# Designing a nanobody against a DUF642 domain-containing protein

The target was a DUF642 domain-containing protein from Pentapetalae.

Target sequence: MFRNVSLGVLLPTNLDEEITSLPGWTVESNRAVRYIDSYHFSVPGGKRAIELLSGKEGIISQMVETTPNKAYTMTVSLGHAGDKCKQPMAIMAFAGDQAQNVHYTPNSNSTFQTANLNFTAKADRTRIAFYSVYYNTRTDDMSSLCGPVVDDVRK

Starting nanobody, numbered sequentially along the chain: QVQLVETGGGLVQPGGSLRLSCAASGFFEDYPNVGWARQVPGKGLEWVSYIIARFFKFYQDSVKGRFTISRDNAKSTVYLQMNSLKPEDTAVYYCATFRLLPDGSLPGDSWGQGTQVTVSS

Here is the predicted structure of the unmutated complex.
């Protein structure tokens, strides 16, 4: 058995279907989104998660089905990967024509917190997106290979 | 590391239209937030429009409904279609890569040299 353990997969804008897959999400920024696992990173519930790297402004999006004029609450888990990313961290969440800044509040007993985005849909499909907003760097090597982590997006 | 060059400015009558183009060289795909700012005579620099991830388009209230931004990554080009032009739109228009900050401000990282738009009778 060959095991090739990586420190997460850095994704290009146009994903290679044979090498990497980000189910349900489109990568909208070039080499600024990392798909991380629990072997080397903090992730919720032992799953994989999506790290939006801060140096190049990581962005992911997806289209969700909605009902025009209906109000929605979208929830997301927001945290850090335990990779020494310098605070503060935040994301901007988009839903159609609405944007909301969501700050990560440090908690020594938890790496993740739940955040809400409320929006009223204007169409039968709404594009949602998450965007890293600070130029965070790692405290140990000053590289930009770190950023806020998102997971568990629910409509 | 991206270089930006604007074209398409000129003199136009009120109610007319212009299409500004911004040609990028370098790694344009690395800049998910791009758009336009303008320097109105006697006023400071103000953002006009920006596009994030090809889909999220934002406009200043004064141009909303009249201006349309688009981005063509295959041609490394950003466009600003300006319709129903008014004398108040007279300015030097700059293409820029932007960063959206948590407080809503929009600093530019790379800037073009600008193109003049003049709207007068």
């Amino acid at each position: 058995m060959f095991r090739n353990v990586s420190l997460g997969v850095l994704l290009p804008t146009n994903l290679d279907e044979e090498i990497t897959s980000l189910p349900g999400w489109t990568v909208e920024s070039n080499r600024a989104v990392r798909y991380i696992d629990s072997y080397h990173f903090s992730v919720p519930g032992g799953k994989r998660a999506i790290e939006l790297l801060s140096g190049k402004e990581g962005i992911i999006s997806q289209m969700v089905e909605t009902t025009p004029n209906k109000a929605y609450t979208m929830t997301v888990s927001l945290g850090h990967a335990g990779d020494k990313c310098k605070q503060p961290m935040a994301i901007m969440a988009f839903a159609g024509d609405q944007a909301q800044n969501v700050h990560y509040t440090p908690n020594s007993n938890s790496t993740f917190q739940t955040a809400n985005l409320n929006f009223t849909a204007k169409a039968d499909r709404t594009r949602i997106a998450f965007y890293s907003v600070y130029y965070n760097t790692r405290t140990d090597d000053m590289s930009s290979l770190c950023g806020p982590v998102v997971d568990d997006v629910r409509k | 590391q991206v270089q930006l060059v604007e074209t398409g400015g000129g003199l136009v009558q009120p109610g007319g239209s212009l299409r500004l183009s911004c040609a990028a060289s370098g790694f344009f795909e690395d800049y998910p937030n791009v758009g336009w700012a303008r320097q109105v005579p006697g006023k400071g620099l103000e953002w006009v429009s920006y596009i994030i991830a090809r889909f999220f388009k934002f406009y200043q209230d004064s141009v909303k409904g009249r201006f349309t931004i688009s981005r063509d990554n295959a041609k490394s080009t950003v466009y600003l279609q300006m319709n129903s032009l008014k004398p108040e739109d007279t300015a030097v228009y700059y293409c820029a890569t932007f960063r959206l900050l948590p407080d809503g401000s929009l600093p530019g990282d790379s800037w073009g040299q600008g193109t003049q738009v003049t709207v007068s009778s």

All structures and outcomes described here were predicted by computer, and none was checked by experiment.

## F to N at position 55, R to L at position 99

The first mutant changed the binder's F55 in CDR2 to N and its R99 in CDR3 to L, and predicted binding was much weaker. F55 had rested against the target's E28 and R127, and R99 against the target's Y135. The mutant could not be placed reliably on the target. A small amide may be a poor substitute for a ring lying across two long side chains, but either change could have been responsible. The starting design remained the template.

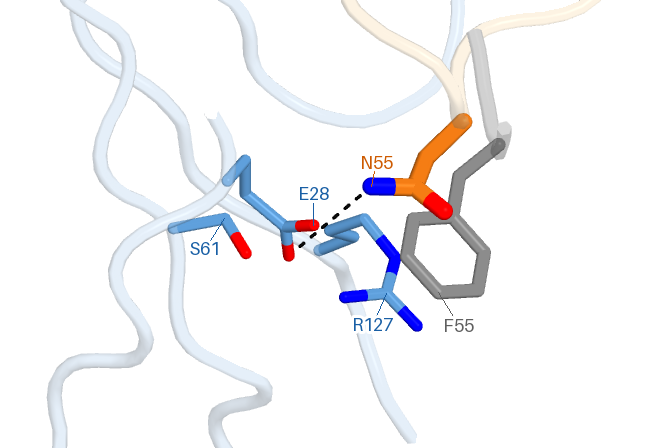
F to N at binder position 55 near target E28, S61 and R127, with the old side chain gray, the new one orange and target residues blue. In every panel, a dashed line is a polar contact in that particular model; a bond that most other predictions lack is treated as absent in the text.

## F to G at position 55, L to V at position 100

Pairing G55 with V100 was also expected to hurt badly. Glycine removed the ring altogether, while valine shortened a CDR3 side chain that had lain against the target's M92 and Y131. No dependable binding arrangement emerged. Both changes reduced nonpolar surface, a plausible cause, and neither was kept.

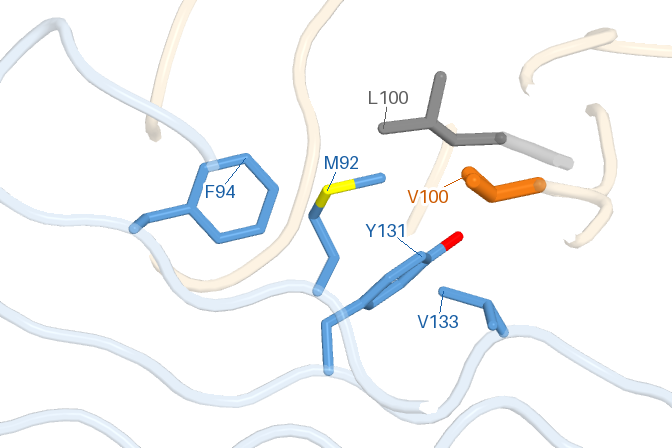
L to V at position 100, laid onto the earlier design's pose, with target M92, F94, Y131 and V133.

## R to E at position 99, L to G at position 101

With E99 and G101 in CDR3, predicted affinity increased. The binder's R99 had leaned on target Y135, whereas E99 only grazed target E57. L101 had brushed target V133, and G101 lightly touched both V133 and the target's N101.

These contacts did not explain the gain, especially as two acidic side chains now sat close together. Glycine may have let the loop settle more comfortably, though its effect was not isolated. This mutant became the template.

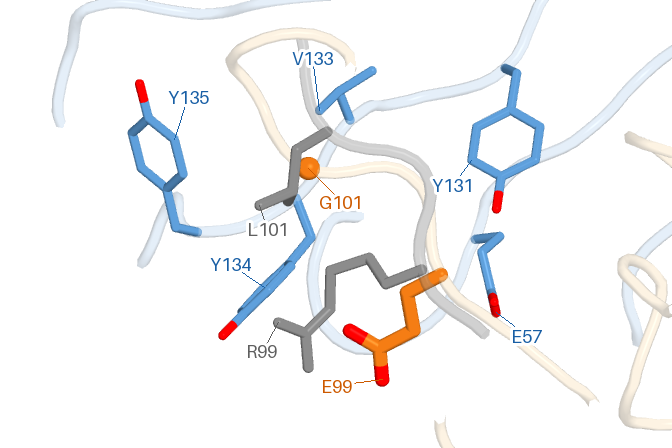
R to E at position 99 and L to G at position 101, with target E57, Y131, V133, Y134 and Y135.

## E to T at position 29, N to I at position 33

The CDR1 mutant carrying T29 and I33 came out far behind the template in the prediction. The binder's E29 had made no lasting contact, but N33 had both touched target Y131 and hydrogen-bonded to it. The mutant's position on the target was uncertain. Isoleucine has no side-chain donor or acceptor, so the loss of that bond was the more obvious suspect.

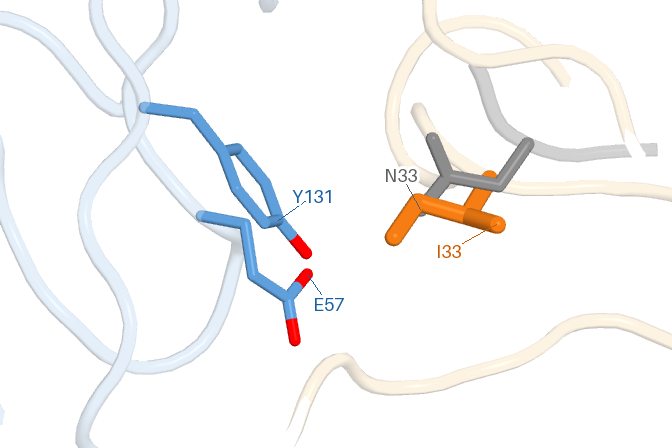
N to I at position 33, with target E57 and Y131.

## R to A at position 54, P to V at position 102

Predicted affinity decreased sharply with A54 in CDR2 and V102 in CDR3. The binder's R54 had lain along target E28, forming a salt bridge with its side chain and a hydrogen bond to its backbone. Alanine kept none of this. The backbone of P102 had hydrogen-bonded to the target's N101 and H103, while V102 instead sat against target V133 and Y134. Polar anchors were thus lost in both loops, and either loss could have mattered.

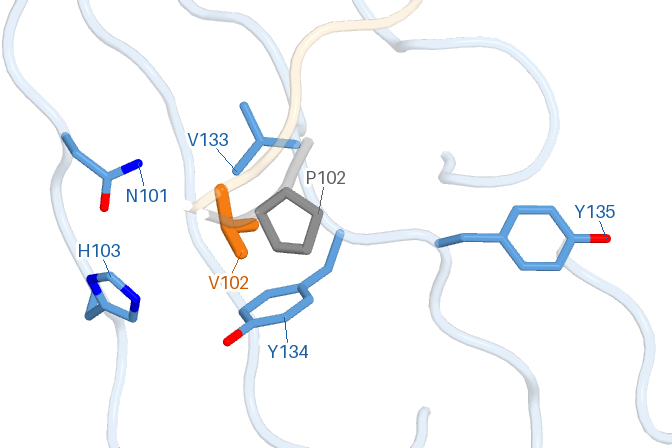
P to V at position 102, with target N101, H103, V133, Y134 and Y135.

## F to I at position 56, L to I at position 100

Isoleucine at both 56 and 100 made predicted binding much weaker. The binder's F56 in CDR2 had nestled among target F94, R127, I128 and A129, and L100 had covered target M92, F94 and Y131. No trustworthy complex was obtained for the mutant. Both sites stayed hydrophobic, suggesting that shape mattered too: isoleucine is not flat like phenylalanine, and it branches closer to the backbone than leucine.

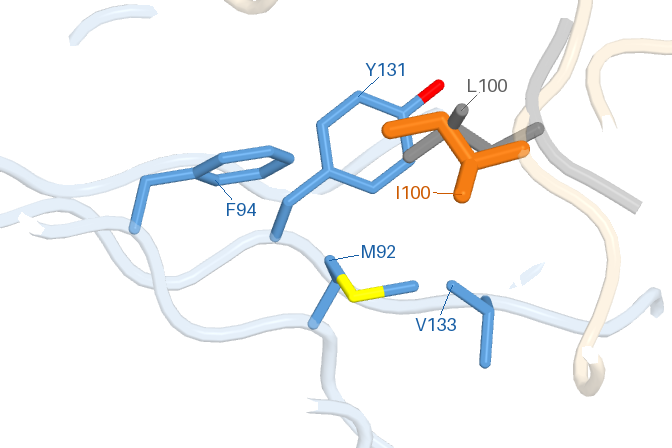
L to I at position 100, with target M92, F94, Y131 and V133.

## F to L at position 56, L to P at position 100

A mutant with L56 and P100 fell well behind in the prediction and could not be docked with confidence. Leucine offered less surface than F56 to the patch around target F94 and R127. Proline both shortens the reach toward target Y131 and restricts the backbone, so CDR3 may have been distorted as well.

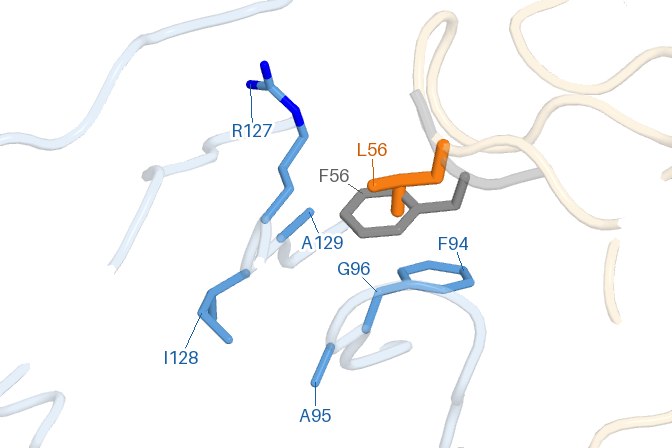
F to L at position 56, with target F94, A95, G96, R127, I128 and A129.

## F to L at position 56, L to Q at position 100

Combining L56 with Q100 was likewise expected to hurt greatly, and the binding geometry again went unresolved. Glutamine put a polar amide where leucine had met target M92, F94 and Y131, a largely nonpolar surface with little to offer in exchange for shedding water. Since this mutant shared L56 with the previous one, the missing ring alone might have accounted for both results.

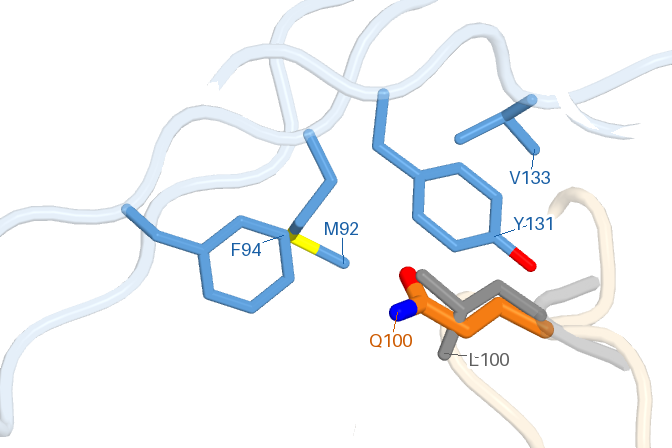
L to Q at position 100, laid onto the earlier design's pose, with target M92, F94, Y131 and V133.

## N to M at position 33, G to R at position 101

Predicted binding was far weaker with M33 and R101. Methionine still touched target Y131 but lost the hydrogen bond of N33, and arginine gave up glycine's light contacts with target N101 and V133. In CDR2, the binder's I52 and A53 both left Y131, and A53 moved from target I59 to E28. As with I33, the result fitted a need for a polar partner to Y131, although the bulky arginine may also have disturbed the fit.

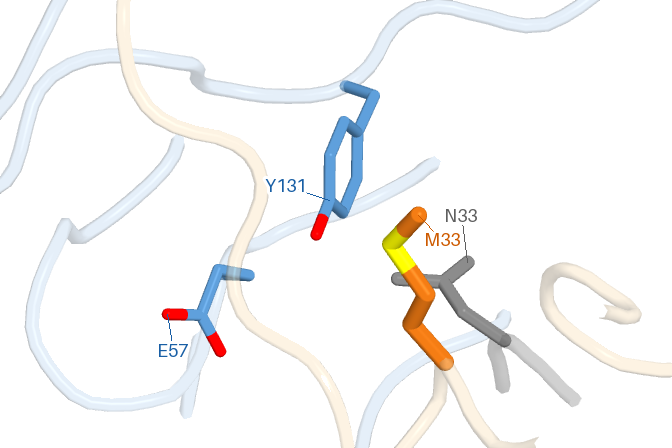
N to M at position 33, with target E57 and Y131.

## L to F at position 100, D to V at position 103

Placing F100 and V103 in CDR3 lowered predicted affinity substantially. The larger ring kept target M92 and Y131 but exchanged F94 for V133. The binder's D103 had skimmed target N101, while valine made no regular contact, and the backbone bond from P102 to N101 disappeared. Extra hydrophobic bulk may have shifted the loop out of register.

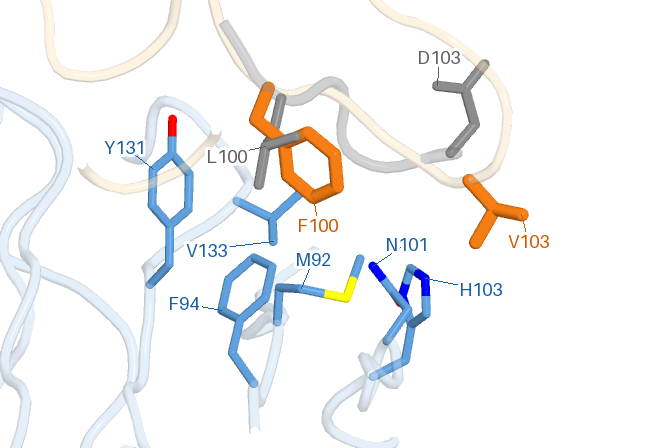
L to F at position 100 and D to V at position 103, with target M92, F94, N101, H103, Y131 and V133.

## L to P at position 106, P to G at position 107

The mutant with P106 and G107 came out ahead in the prediction. Neither CDR3 position held a steady contact with the target before or after, and the binder's A53 actually lost its contact with target Y131. The benefit therefore had no clear source at the interface. Moving a rigid proline and adding a flexible glycine may have favored a suitable loop shape. Both changes joined E99 and G101 in the new template.

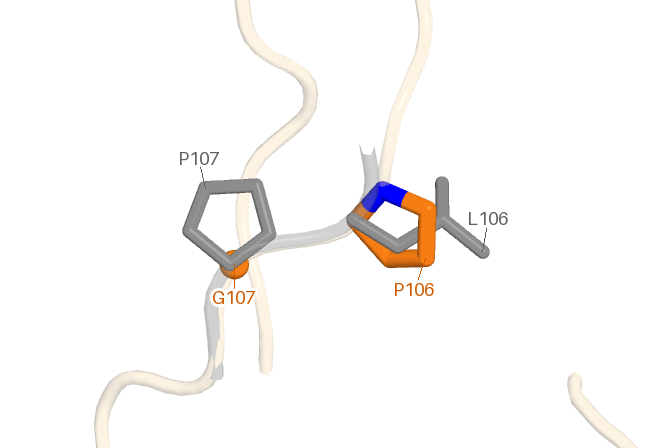
L to P at position 106 and P to G at position 107, with no target residue close enough to be drawn.

## I to V at position 52, F to I at position 56

For V52 together with I56, predicted binding was much weaker than for the new template. Valine preserved the contacts of I52 with target F94 and Y131. I56, however, retained only F94, losing target R127, I128 and A129. This pointed toward position 56, where every mutant lacking the ring had fared poorly, though always alongside another change.

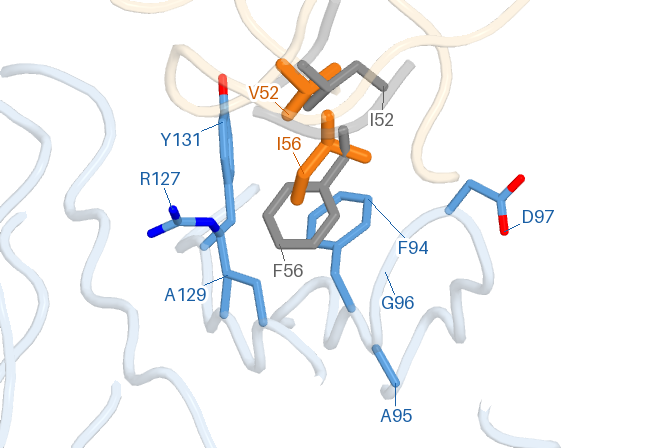
F to I at position 56 and I to V at position 52, with target F94, A95, G96, D97, R127, A129 and Y131.

## V to A at position 34, D to E at position 109

Introducing A34 in CDR1 and E109 in CDR3 left predicted affinity essentially unchanged. Neither position engaged the target consistently in the template or the mutant. Elsewhere, the binder's A53 regained target Y131 and E99 formed a hydrogen bond to target Y135. These additions brought no net advantage, and the template was retained.

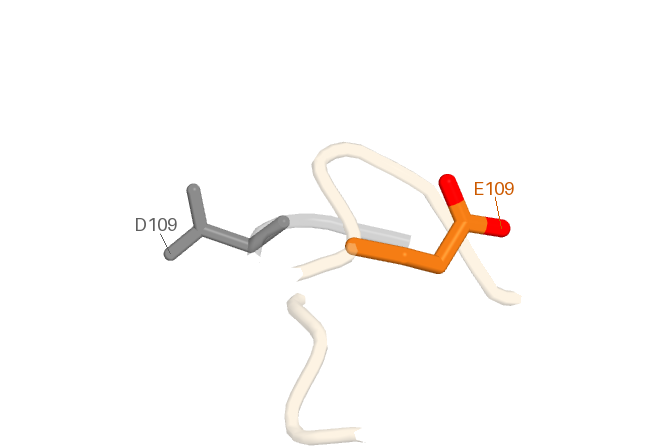
D to E at position 109, with no target residue near enough to show.

## V to A at position 34, S to T at position 105

With A34 and T105, the mutant finished level with the template in the prediction and was not adopted. Both positions again lacked steady contacts, although the binder's D30 gained a hydrogen bond to target N30. Modest changes outside the contact surface appeared to be tolerated here, and an extra bond did not guarantee an improvement.

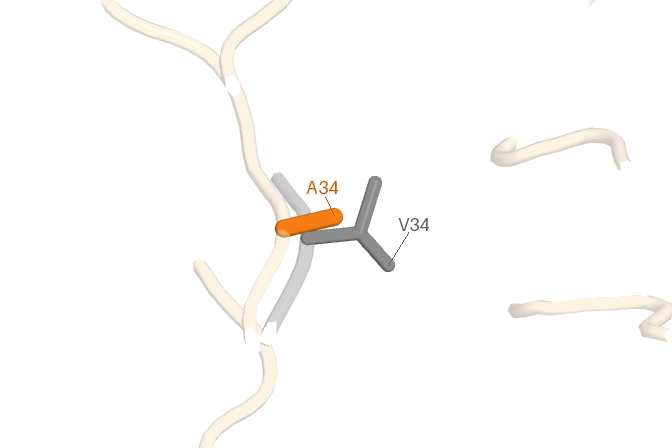
V to A at position 34, with no target residue within drawing range.

## P to F at position 102, G to S at position 104

F102 and S104 in CDR3 were expected to hurt considerably. Phenylalanine settled against target Y134, giving up the backbone bonds from P102 to target N101 and H103. Serine hydrogen-bonded to N101, which G104 had only brushed along with target M92, while the binder's F56 lost target I128. Both replacements of P102 had now lost the same bonds, suggesting that proline held the backbone where it could make them.

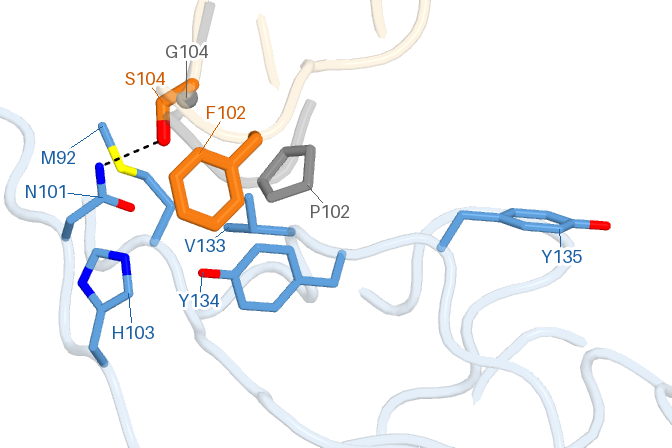
P to F at position 102 and G to S at position 104, with target M92, N101, H103, V133, Y134 and Y135.

## F to L at position 58, L to I at position 100

Predicted affinity dropped steeply with L58 and I100. The binder's F58, in the CDR2 region, had lain on the target's F94 and A99, whereas leucine made no sustained contact. In this template L100 touched target Y131 and V133, and isoleucine kept both while adding a backbone hydrogen bond to Y131. The lost ring at 58 was thus the likelier cause, although I100 had also appeared in an earlier unfavorable mutant.

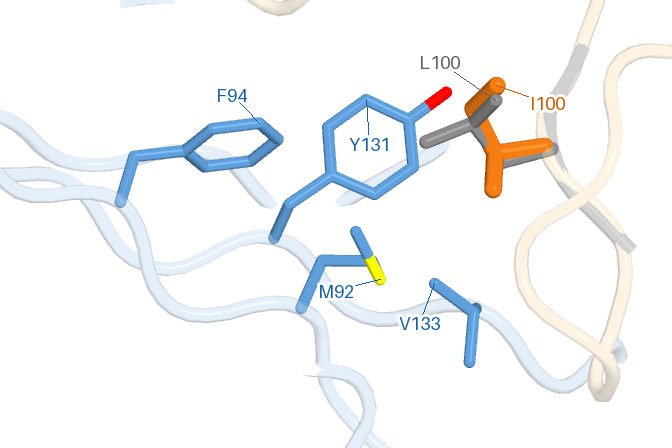
L to I at position 100, with target M92, F94, Y131 and V133.

## F to W at position 55, E to V at position 99

A mutant bearing W55 and V99 showed about the same predicted binding as the template. Tryptophan stayed against target R127 and replaced the packing on target E28 with a hydrogen bond. Valine touched target E57, removing the like-charge pairing made by E99. Considered alongside N55 and G55, this suggested that position 55 suited a large aromatic ring, though the two changes could have offset each other. The template stayed as it was.

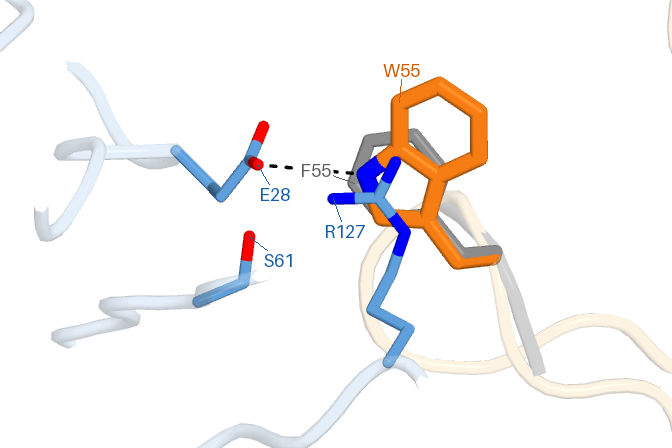
F to W at position 55, with target E28, S61 and R127.

## The resulting design and the target's preferences

The best design carried R to E at position 99, L to G at position 101, L to P at position 106 and P to G at position 107. Its predicted binding was much stronger than that of the starting nanobody, and its interface was modelled with moderate confidence.

Final sequence: QVQLVETGGGLVQPGGSLRLSCAASGFFEDYPNVGWARQVPGKGLEWVSYIIARFFKFYQDSVKGRFTISRDNAKSTVYLQMNSLKPEDTAVYYCATFELGPDGSPGGDSWGQGTQVTVSS

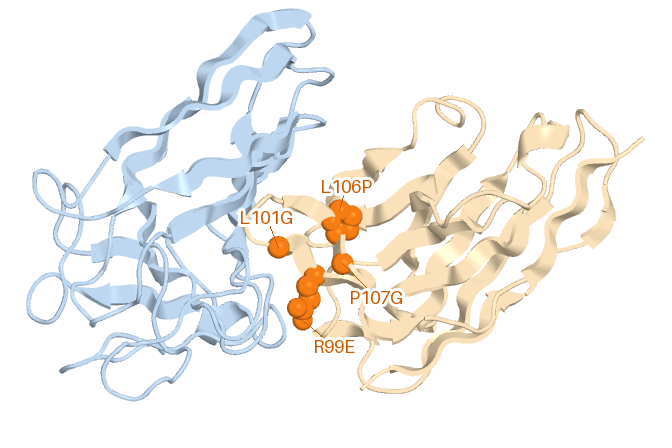
The whole final complex, with the target pale blue, the binder pale orange and side chains that differ from the start as orange spheres.

Because changes came in pairs, preferences at single positions remained inferences. The predictions favored aromatic rings in CDR2: F or W at 55 against target R127, F56 across target F94 and R127 through A129, and F58 on target F94 and A99. The binder's I52 and L100 supplied aliphatic contacts around target Y131, while P32 and A53 covered target I59.

They also favored keeping the polar anchors: N33 bonded to target Y131, R54 paired with target E28, and P102 presenting its backbone to target N101 and H103. Position 99 accepted either E or V beside target E57. The gains came from CDR3 changes that included glycine or proline and added little direct contact.

By these predictions, a designer should avoid trading the CDR2 rings for smaller side chains, replacing the polar anchors with hydrophobic ones, or assuming that another residue will fit as leucine did at position 100.